The target, a DUF6924 domain-containing protein from Bacteroidota, or possibly one domain of it: MKRVILFLIVTVCFYSCNSHNDANNQSNKTASKNEMTKPNDTIIHLPDTKEVLVLRTDFSNDKQWDKICGLITQSVKELGFKPNVEFLSDTKYEGLKKERLLHRNKSYTHLYIFMIDSTTVNHNEHPILCIDLYDHPGESFRAIPSQMWNVENNLSNSNMDFEEFLNEADTDGIFRGLE

The starting binder, a 68-residue minibinder: RRRKKLRKIVAFIQRRNPELRDLMEELMERLDPDELVEALREIAREFFDDPEDYDRIMRRLEKVEEDD

The two are predicted to dock like this:
């Protein structure tokens, strides 16, 4: 289905881009993966998700995983707030450290993600790792599950930047609320 | 600051419509913020039938224009 809108958007690009760039804006295609099997050195592929990704990296305890996911999605009853997140539990990400995310496929759909790792599972407050992948890639803070609505809602609506939450975390690196 | 807000709107669109991913990157690179707001409105009208998703895009675009 050819959309007049696509032609319009391309036309706007054509008019706006009559300056310097030559026609080299669609590159990168599929270079396809030729090489493949270098474990740990390969580019990490994060799947597309409809909401902000919460990635499981510790698989030692399924009951704790289920509990922590439930704590994250629990809404504040009187206010009805909940985080807009999507959980991914796939063993191919077991043990993944945040530094490997800097070597992921170049996609701008994940501007930040959340990770439930062994620290989250084994700490009594279950602090979730929140990782910037856009403004300052690799910067991170932790947040307790009951605050994930605050983190996700304000980051996604651009009410707060990642750095503001990082600065509001307590001295142990855990964000427990704005106050 | 407008550009950061627009990047987040673009990411939402790319999550819902992976087929638009390359186009959205090109628009971000080529258009200034005012042009991008208008292009994103048109994309929302054409590609977003779910009223909740449509409203999330349009409200965020309105905030970019109201801007501090």
């Amino acid at each position: 289905m050819k959309r007049v809108i696509l032609f319009l958007i391309v036309t706007v690009c054509f008019y706006s881009c009559n300056s310097h760039n030559d026609a080299n804006n669609q590159s990168n295609k599929t270079a396809s993966k030729n090489e493949m099997t270098k474990p740990n050195d390969t580019i990490i592929h994060l799947p597309d998700t409809k909401e902000v990704l919460v990635l499981r990296t510790d698989f030692s305890n399924d009951k704790q995983w289920d509990k922590i996911c439930g704590l994250i999605t629990q809404s504040v009853k009187e206010l009805g707030f909940k985080p807009n997140v999507e959980f991914l539990s796939d063993t191919k990400y077991e043990g993944l450290k945040k530094e490997r995310l800097l070597h992921r496929n170049k996609s701008y759909t994940h501007l930040y993600i959340f990770m439930i790792d062994s620290t989250t599972v084994n700490h009594n407050e279950h602090p979730i790792l929140c990782i910037d992948l856009y403004d300052h890639p690799g910067e991170s803070f932790r947040a307790i599950p009951s605050q994930m609505w605050n983190v996700e809602n304000n980051l996604s609506n651009s009410n707060m930047d990642f750095e503001e939450f990082l600065n509001e975390a307590d001295t142990d690196g855990i964000f427990r609320g704005l106050e | 600051r407008r550009r950061k807000k627009l990047r987040k709107i673009v990411a939402f669109i790319q999550r819902r419509n992976p087929e638009l991913r390359d186009l959205m990157e090109e628009l971000m690179e080529r258009l200034d913020p005012d042009e991008l707001v208008e292009a994103l409105r048109e994309i929302a009208r054409e590609f977003f039938d779910d009223p909740e998703d449509y409203d999330r895009i349009m409200r965020r675009l309105e905030k970019v224009e109201e801007d501090d």

The binder's first helix lies across target Leu111 and Tyr134, its basic side chains reaching the acidic target residues Glu51, Asp135 and Asp161. Its other helices meet target Asp48, Tyr108, Ser156, Asn157 and the target's N-terminal helix. All structures and binding outcomes here are computer predictions, not measurements. Every change is made in the binder, on the running best, and residues not marked as the target's are the binder's.

Gln14 rests against target Thr109. Where does the glutamine 14 to phenylalanine mutant land relative to the running best? On par in predicted binding, so the starting design stays. The ring settles on target Tyr108 while Arg21 loses its salt bridge to target Asp48, perhaps an even trade.

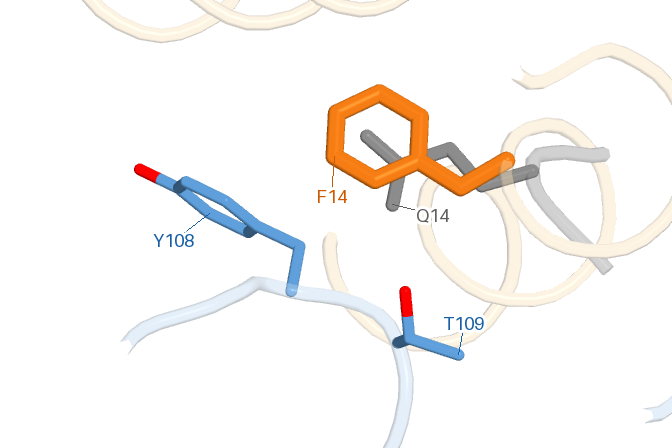
Glutamine 14 to phenylalanine near target Tyr108 and Thr109, with the old side chain gray, the new one orange and target residues blue. In every panel, a dashed line is a polar contact in that particular model; a bond that most other predictions lack is treated as absent in the text.

Ile43 grazes target Ile9, and Arg59 has no lasting target contact. Would the binder bind better or worse after isoleucine 43 to valine and arginine 59 to methionine? Better, the prediction says, and this becomes the running best. Neither new residue holds on to the target, so contacts leave the gain unexplained.

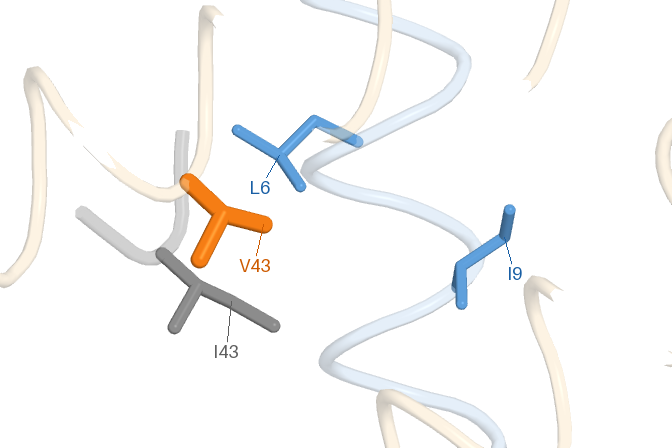
Isoleucine 43 to valine, with target Leu6 and Ile9.

Val37, in the third helix, has no steady hold on the target. Will valine 37 to alanine let the binder engage more strongly? Yes, it is predicted to, and the change is kept. Alanine makes no contact either; any benefit may lie in how the binder's own helices fit together.

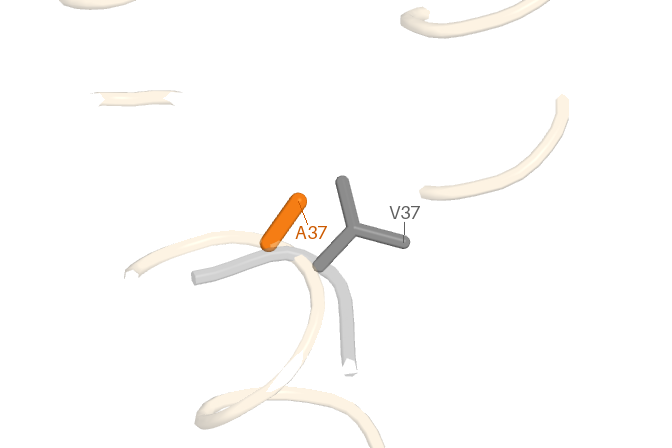
Valine 37 to alanine, with no target residue close enough to show.

Arg56 forms a salt bridge with target Glu51, while Met59 is free of the target. Where does the mutant with arginine 56 to methionine and methionine 59 to glutamate land? Below the running best in predicted binding. Neither new residue engages the target. The lost charge pair is the likelier cause, though the changes are not separated.

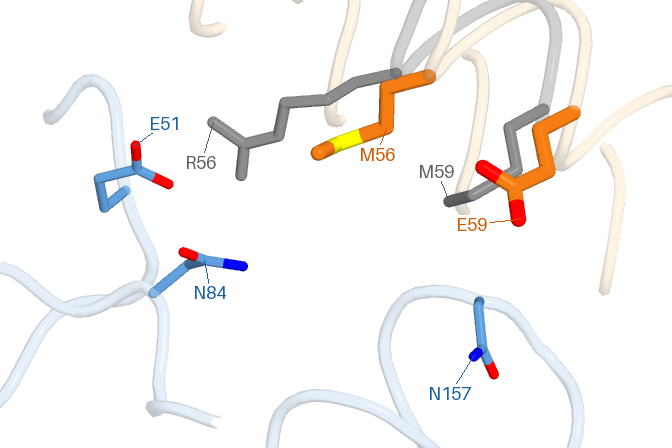
Arginine 56 to methionine and methionine 59 to glutamate, with target Glu51, Asn84 and Asn157.

Arg1 pairs with target Asp161, and Arg56 with target Glu51. Would binding be better or worse after arginine 1 to glutamine and arginine 56 to leucine? Worse, by prediction. Gln1 lets go and Leu56 only brushes target Asn157. Neutral side chains cannot replace these salt bridges, and either loss could matter.

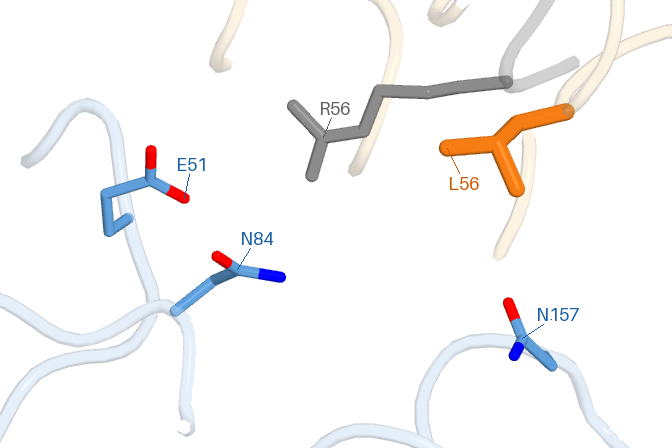
Arginine 56 to leucine, with target Glu51, Asn84 and Asn157.

Ala11 sits against target Leu111. Will alanine 11 to glutamine strengthen engagement? No, the expected binding is weaker. Glutamine touches target Leu111 and Thr109 and hydrogen-bonds to the latter's backbone. Despite the added contacts, a longer polar side chain probably fits this close, hydrophobic spot poorly.

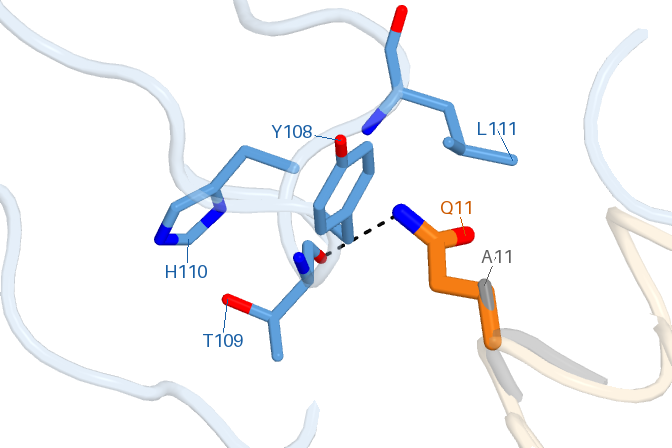
Alanine 11 to glutamine, with target Tyr108, Thr109, His110 and Leu111.

Arg21 bridges to target Asp48, Arg30 has no steady partner, and Lys63 skims target Asn157 and Asn159. Where do arginine 21 to leucine, arginine 30 to lysine and lysine 63 to glutamate leave the design? Below the running best, as modelled. Leu21 turns to target Tyr108, Lys30 meets target Val12, and Glu63 barely reaches target Asn157. The new packing may not repay the lost salt bridge.

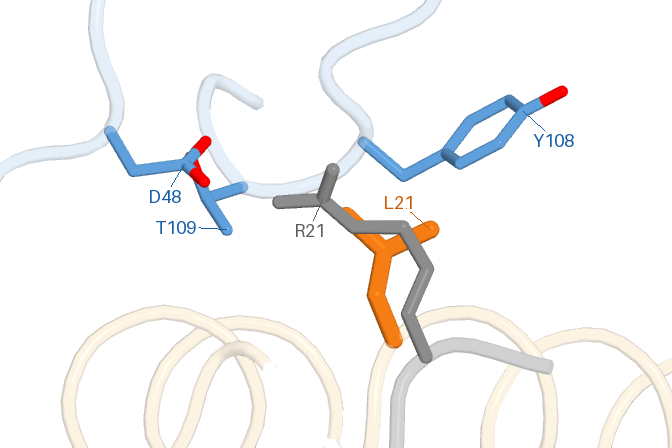
Arginine 21 to leucine, with target Asp48, Tyr108 and Thr109.

Arg7 lies on target Leu111 and Tyr134 and hydrogen-bonds to the backbone of target Tyr108; Phe47 has no regular target contact. Is binding better or worse after arginine 7 to phenylalanine and phenylalanine 47 to leucine? It is predicted to be worse. Phe7 packs against all three residues but cannot supply the hydrogen bond. That may be the cost, though Leu47, still off the target, could alter the binder's own packing.

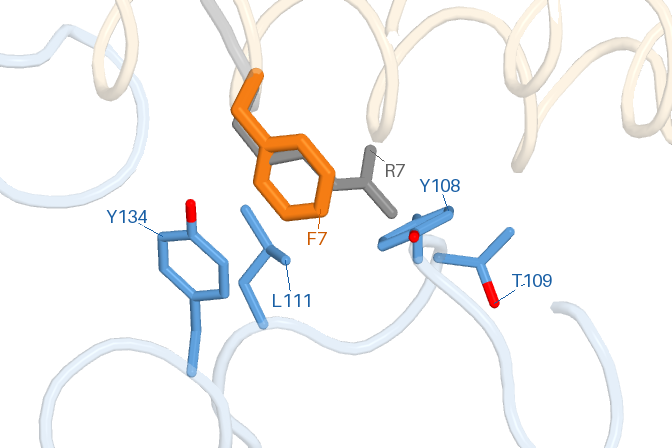
Arginine 7 to phenylalanine, with target Tyr108, Leu111 and Tyr134.

Glu35 has no target partner, and Arg60 leans on target Ser156. Will glutamate 35 to alanine and arginine 60 to glutamate tighten the grip? No, a looser one is predicted. Ala35 stays clear, Glu60 moves to target Asn157, and Arg56 swaps its bridge to target Glu51 for a hydrogen bond to that asparagine. The reversed charge may be drawing Arg56 away.

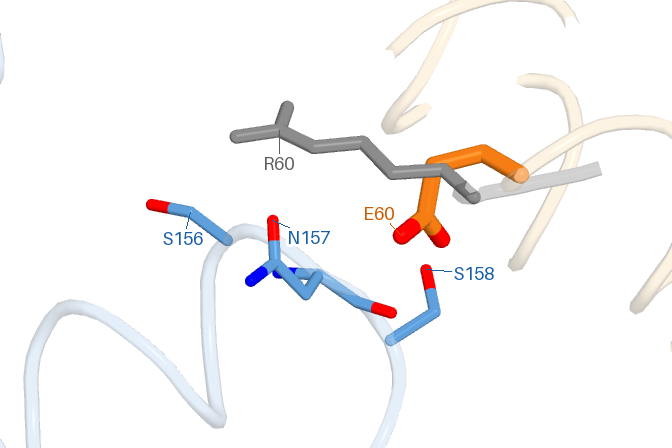
Arginine 60 to glutamate, with target Ser156, Asn157 and Ser158.

Arg15 lies along target Thr49, Lys50, Glu51 and Thr109, hydrogen-bonding to the last one's backbone. Where does the arginine 15 to tyrosine mutant land? Far below the running best, with no reliable binding mode predicted. A rigid ring probably cannot follow arginine's path between these two target loops.

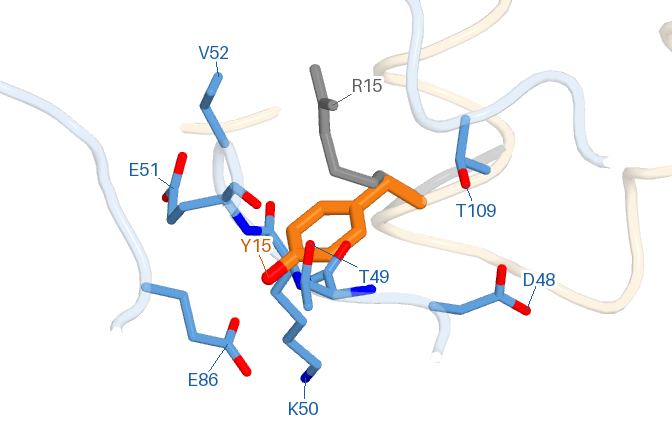
Arginine 15 to tyrosine, laid onto the earlier pose, with target Thr49, Lys50, Glu51 and Thr109.

Ala11 touches target Leu111, while Glu35 stays off the target. Would binding be better or worse after alanine 11 to lysine and glutamate 35 to isoleucine? Much worse in the prediction, which cannot place the binder with confidence. The glutamine result suggests crowding at position 11, but Ile35 may contribute.

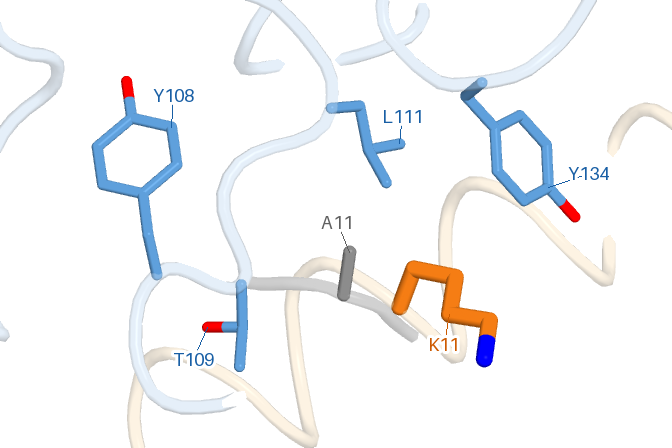
Alanine 11 to lysine, with target Tyr108, Thr109, Leu111 and Tyr134.

Arg21 pairs with target Asp48, and Met59 with nothing on the target. Will arginine 21 to tyrosine and methionine 59 to glutamine make engagement stronger? No, it is predicted to be far weaker, and the binder's placement becomes uncertain. Trading a charge for a bulky ring is a plausible cause, although losing Met59 could also count.

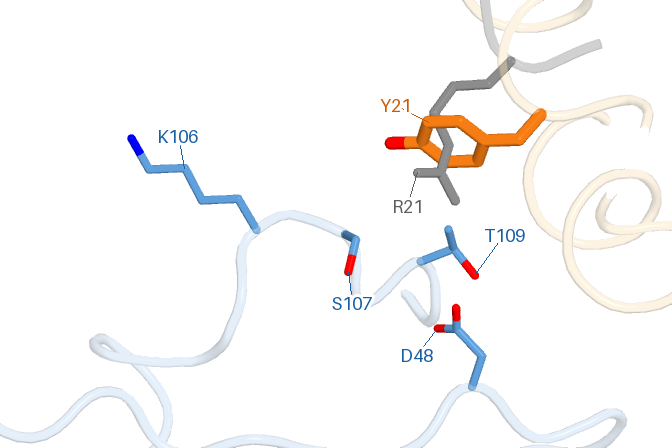
Arginine 21 to tyrosine, with target Asp48, Lys106, Ser107 and Thr109.

Glu25 rests on target Tyr108, and Glu42 just reaches target Lys2. Where does the mutant with glutamate 25 to isoleucine and glutamate 42 to glutamine land? Above the running best in predicted binding, and it takes over. Ile25 stays on target Tyr108, now joined by Val10, and Gln42 lightly touches target Lys2, Leu6 and Ile9. Lys4 and Arg7 gain bridges to target Asp161 and Asp135, respectively. Shedding charge beside hydrophobic surfaces may help at either position.

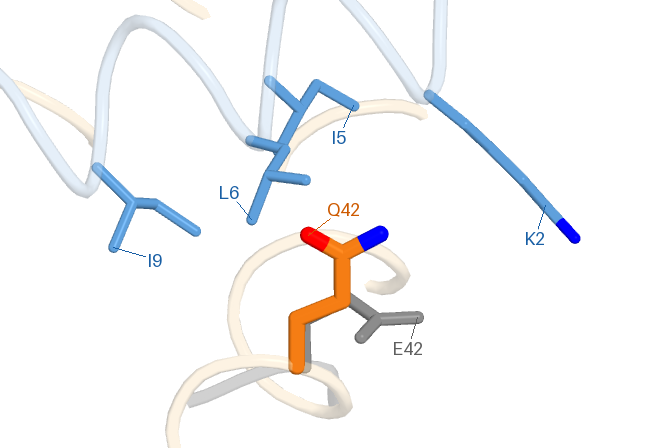
Glutamate 42 to glutamine, with target Lys2, Ile5, Leu6 and Ile9.

Arg21 contacts target Asp48 and Ser107, Glu26 has no steady partner, and Arg30 lies on target Leu8. Is binding better or worse after arginine 21 to lysine, glutamate 26 to aspartate and arginine 30 to threonine? Better, as computed, and all three carry forward. Lys21 keeps the salt bridge, Asp26 hydrogen-bonds to target Ser16, Thr30 leaves the target, and Gln14 picks up target Ser107. The new hydrogen bond may help, but no change is tested alone.

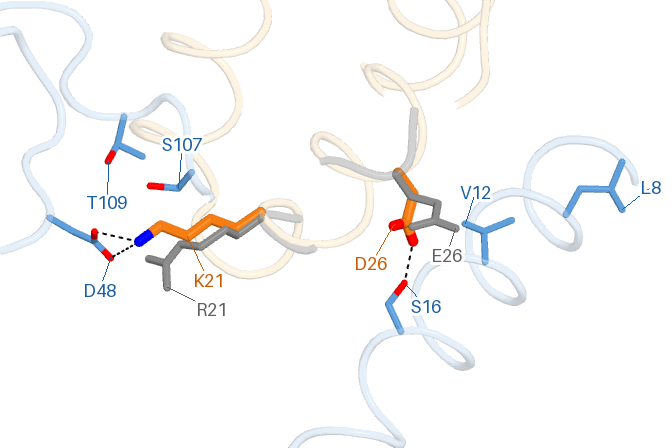
Arginine 21 to lysine and glutamate 26 to aspartate, with target Val12, Ser16, Asp48 and Ser107.

Arg7 now covers target Tyr108, Leu111 and Tyr134 and pairs with target Asp135; Arg56 pairs with target Glu51. Will arginine 7 to proline and arginine 56 to lysine strengthen engagement? No, predicted binding falls sharply. The binder shifts, Pro7 loses the target, and Lys56 merely grazes target Asn84. Proline lacks a backbone NH and may distort the first helix, on top of two lost bridges.

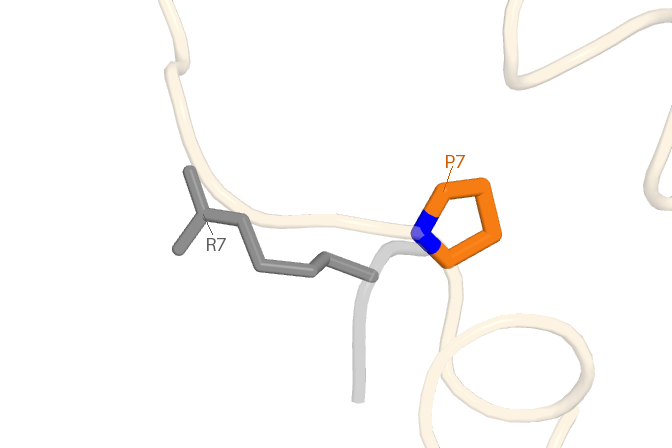
Arginine 7 to proline, with the old binder laid onto the new pose and no target residue near enough to show.

Arg3 has no lasting target contact, Arg7 holds the patch around target Leu111, and Arg16 binds target Glu51 and the backbone of target Lys50. Where do arginine 3 to lysine, arginine 7 to proline and arginine 16 to lysine leave the design? Far below the running best, by prediction. The binder moves, and neither lysine engages. Pro7 still touches target Leu111 and Tyr134, but the bridges from positions 7, 16 and 56 vanish, which probably accounts for much of the drop.

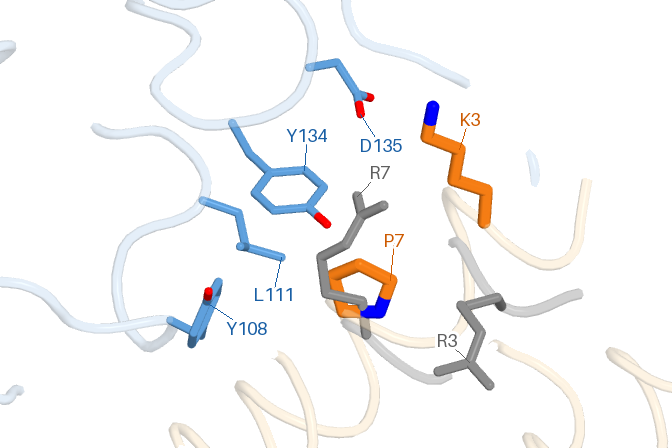
Arginine 7 to proline and arginine 3 to lysine, with target Tyr108, Leu111, Tyr134 and Asp135.

Arg7 bridges to target Asp135, and both Arg16 and Arg56 to target Glu51. Would binding be better or worse after arginine 7 to proline, arginine 16 to lysine and arginine 56 to lysine? Much worse, the model predicts. Pro7 stays on target Leu111 and Tyr134, but all three bridges go. Lysine may lack arginine's reach here, though the accompanying proline clouds that reading.

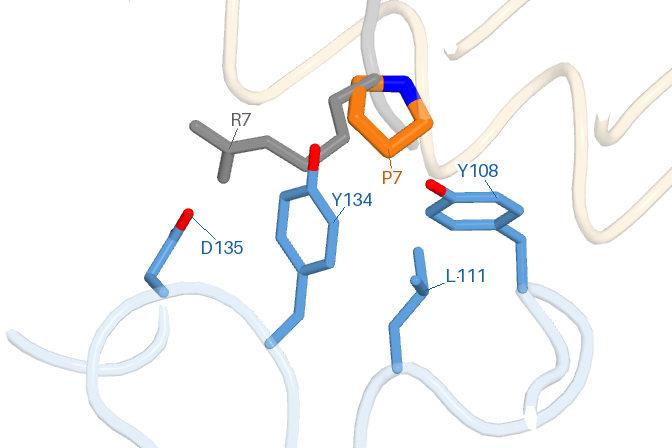
Arginine 7 to proline, with target Tyr108, Leu111, Tyr134 and Asp135.

The best design overall has a confidently modelled interface and is predicted to bind far better than the start. It carries Lys21, Ile25, Asp26, Thr30, Ala37, Gln42, Val43 and Met59.

Its sequence: RRRKKLRKIVAFIQRRNPELKDLMIDLMETLDPDELAEALRQVAREFFDDPEDYDRIMMRLEKVEEDD

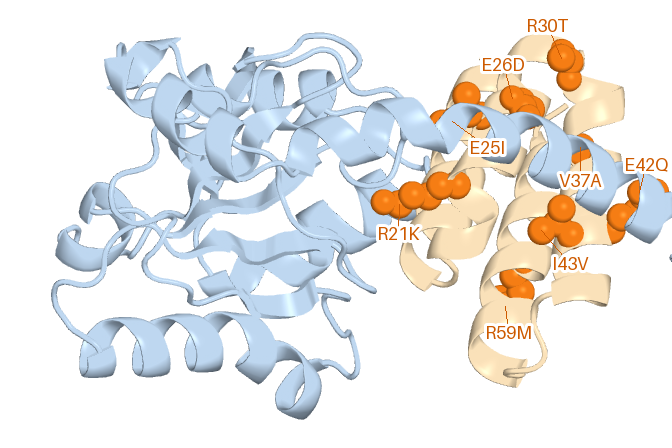
The final complex, with the target pale blue, the binder pale orange and side chains that differ from the start as orange spheres.

For this target, the predictions favor a basic first helix with a small residue, Ala11, against target Leu111. Arg15 threads between target Thr109 and the target's Thr49 to Glu51 loop, and Arg7 combines packing with a bridge to target Asp135. Positive partners for the other target acids are also favored: Lys4 for Asp135 and Asp161, Arg16 and Arg56 for Glu51, and lysine or arginine at 21 for Asp48. Hydrophobic Val10, Ile25 and Met28 suit target Tyr108, and Leu23 suits the target's N-terminal helix. Polar Asp26 and Arg60 hydrogen-bond to target Ser16 and Asn157.

The predictions argue against glutamine at 11 and tyrosine at 15. Less certainly, since other changes came along, they discourage lysine at 11, proline or phenylalanine at 7, glutamate at 60, uncharged residues at 21 and replacing Arg16 or Arg56. More contacts do not guarantee better predicted binding, and positions off the interface, such as 37, can still improve it.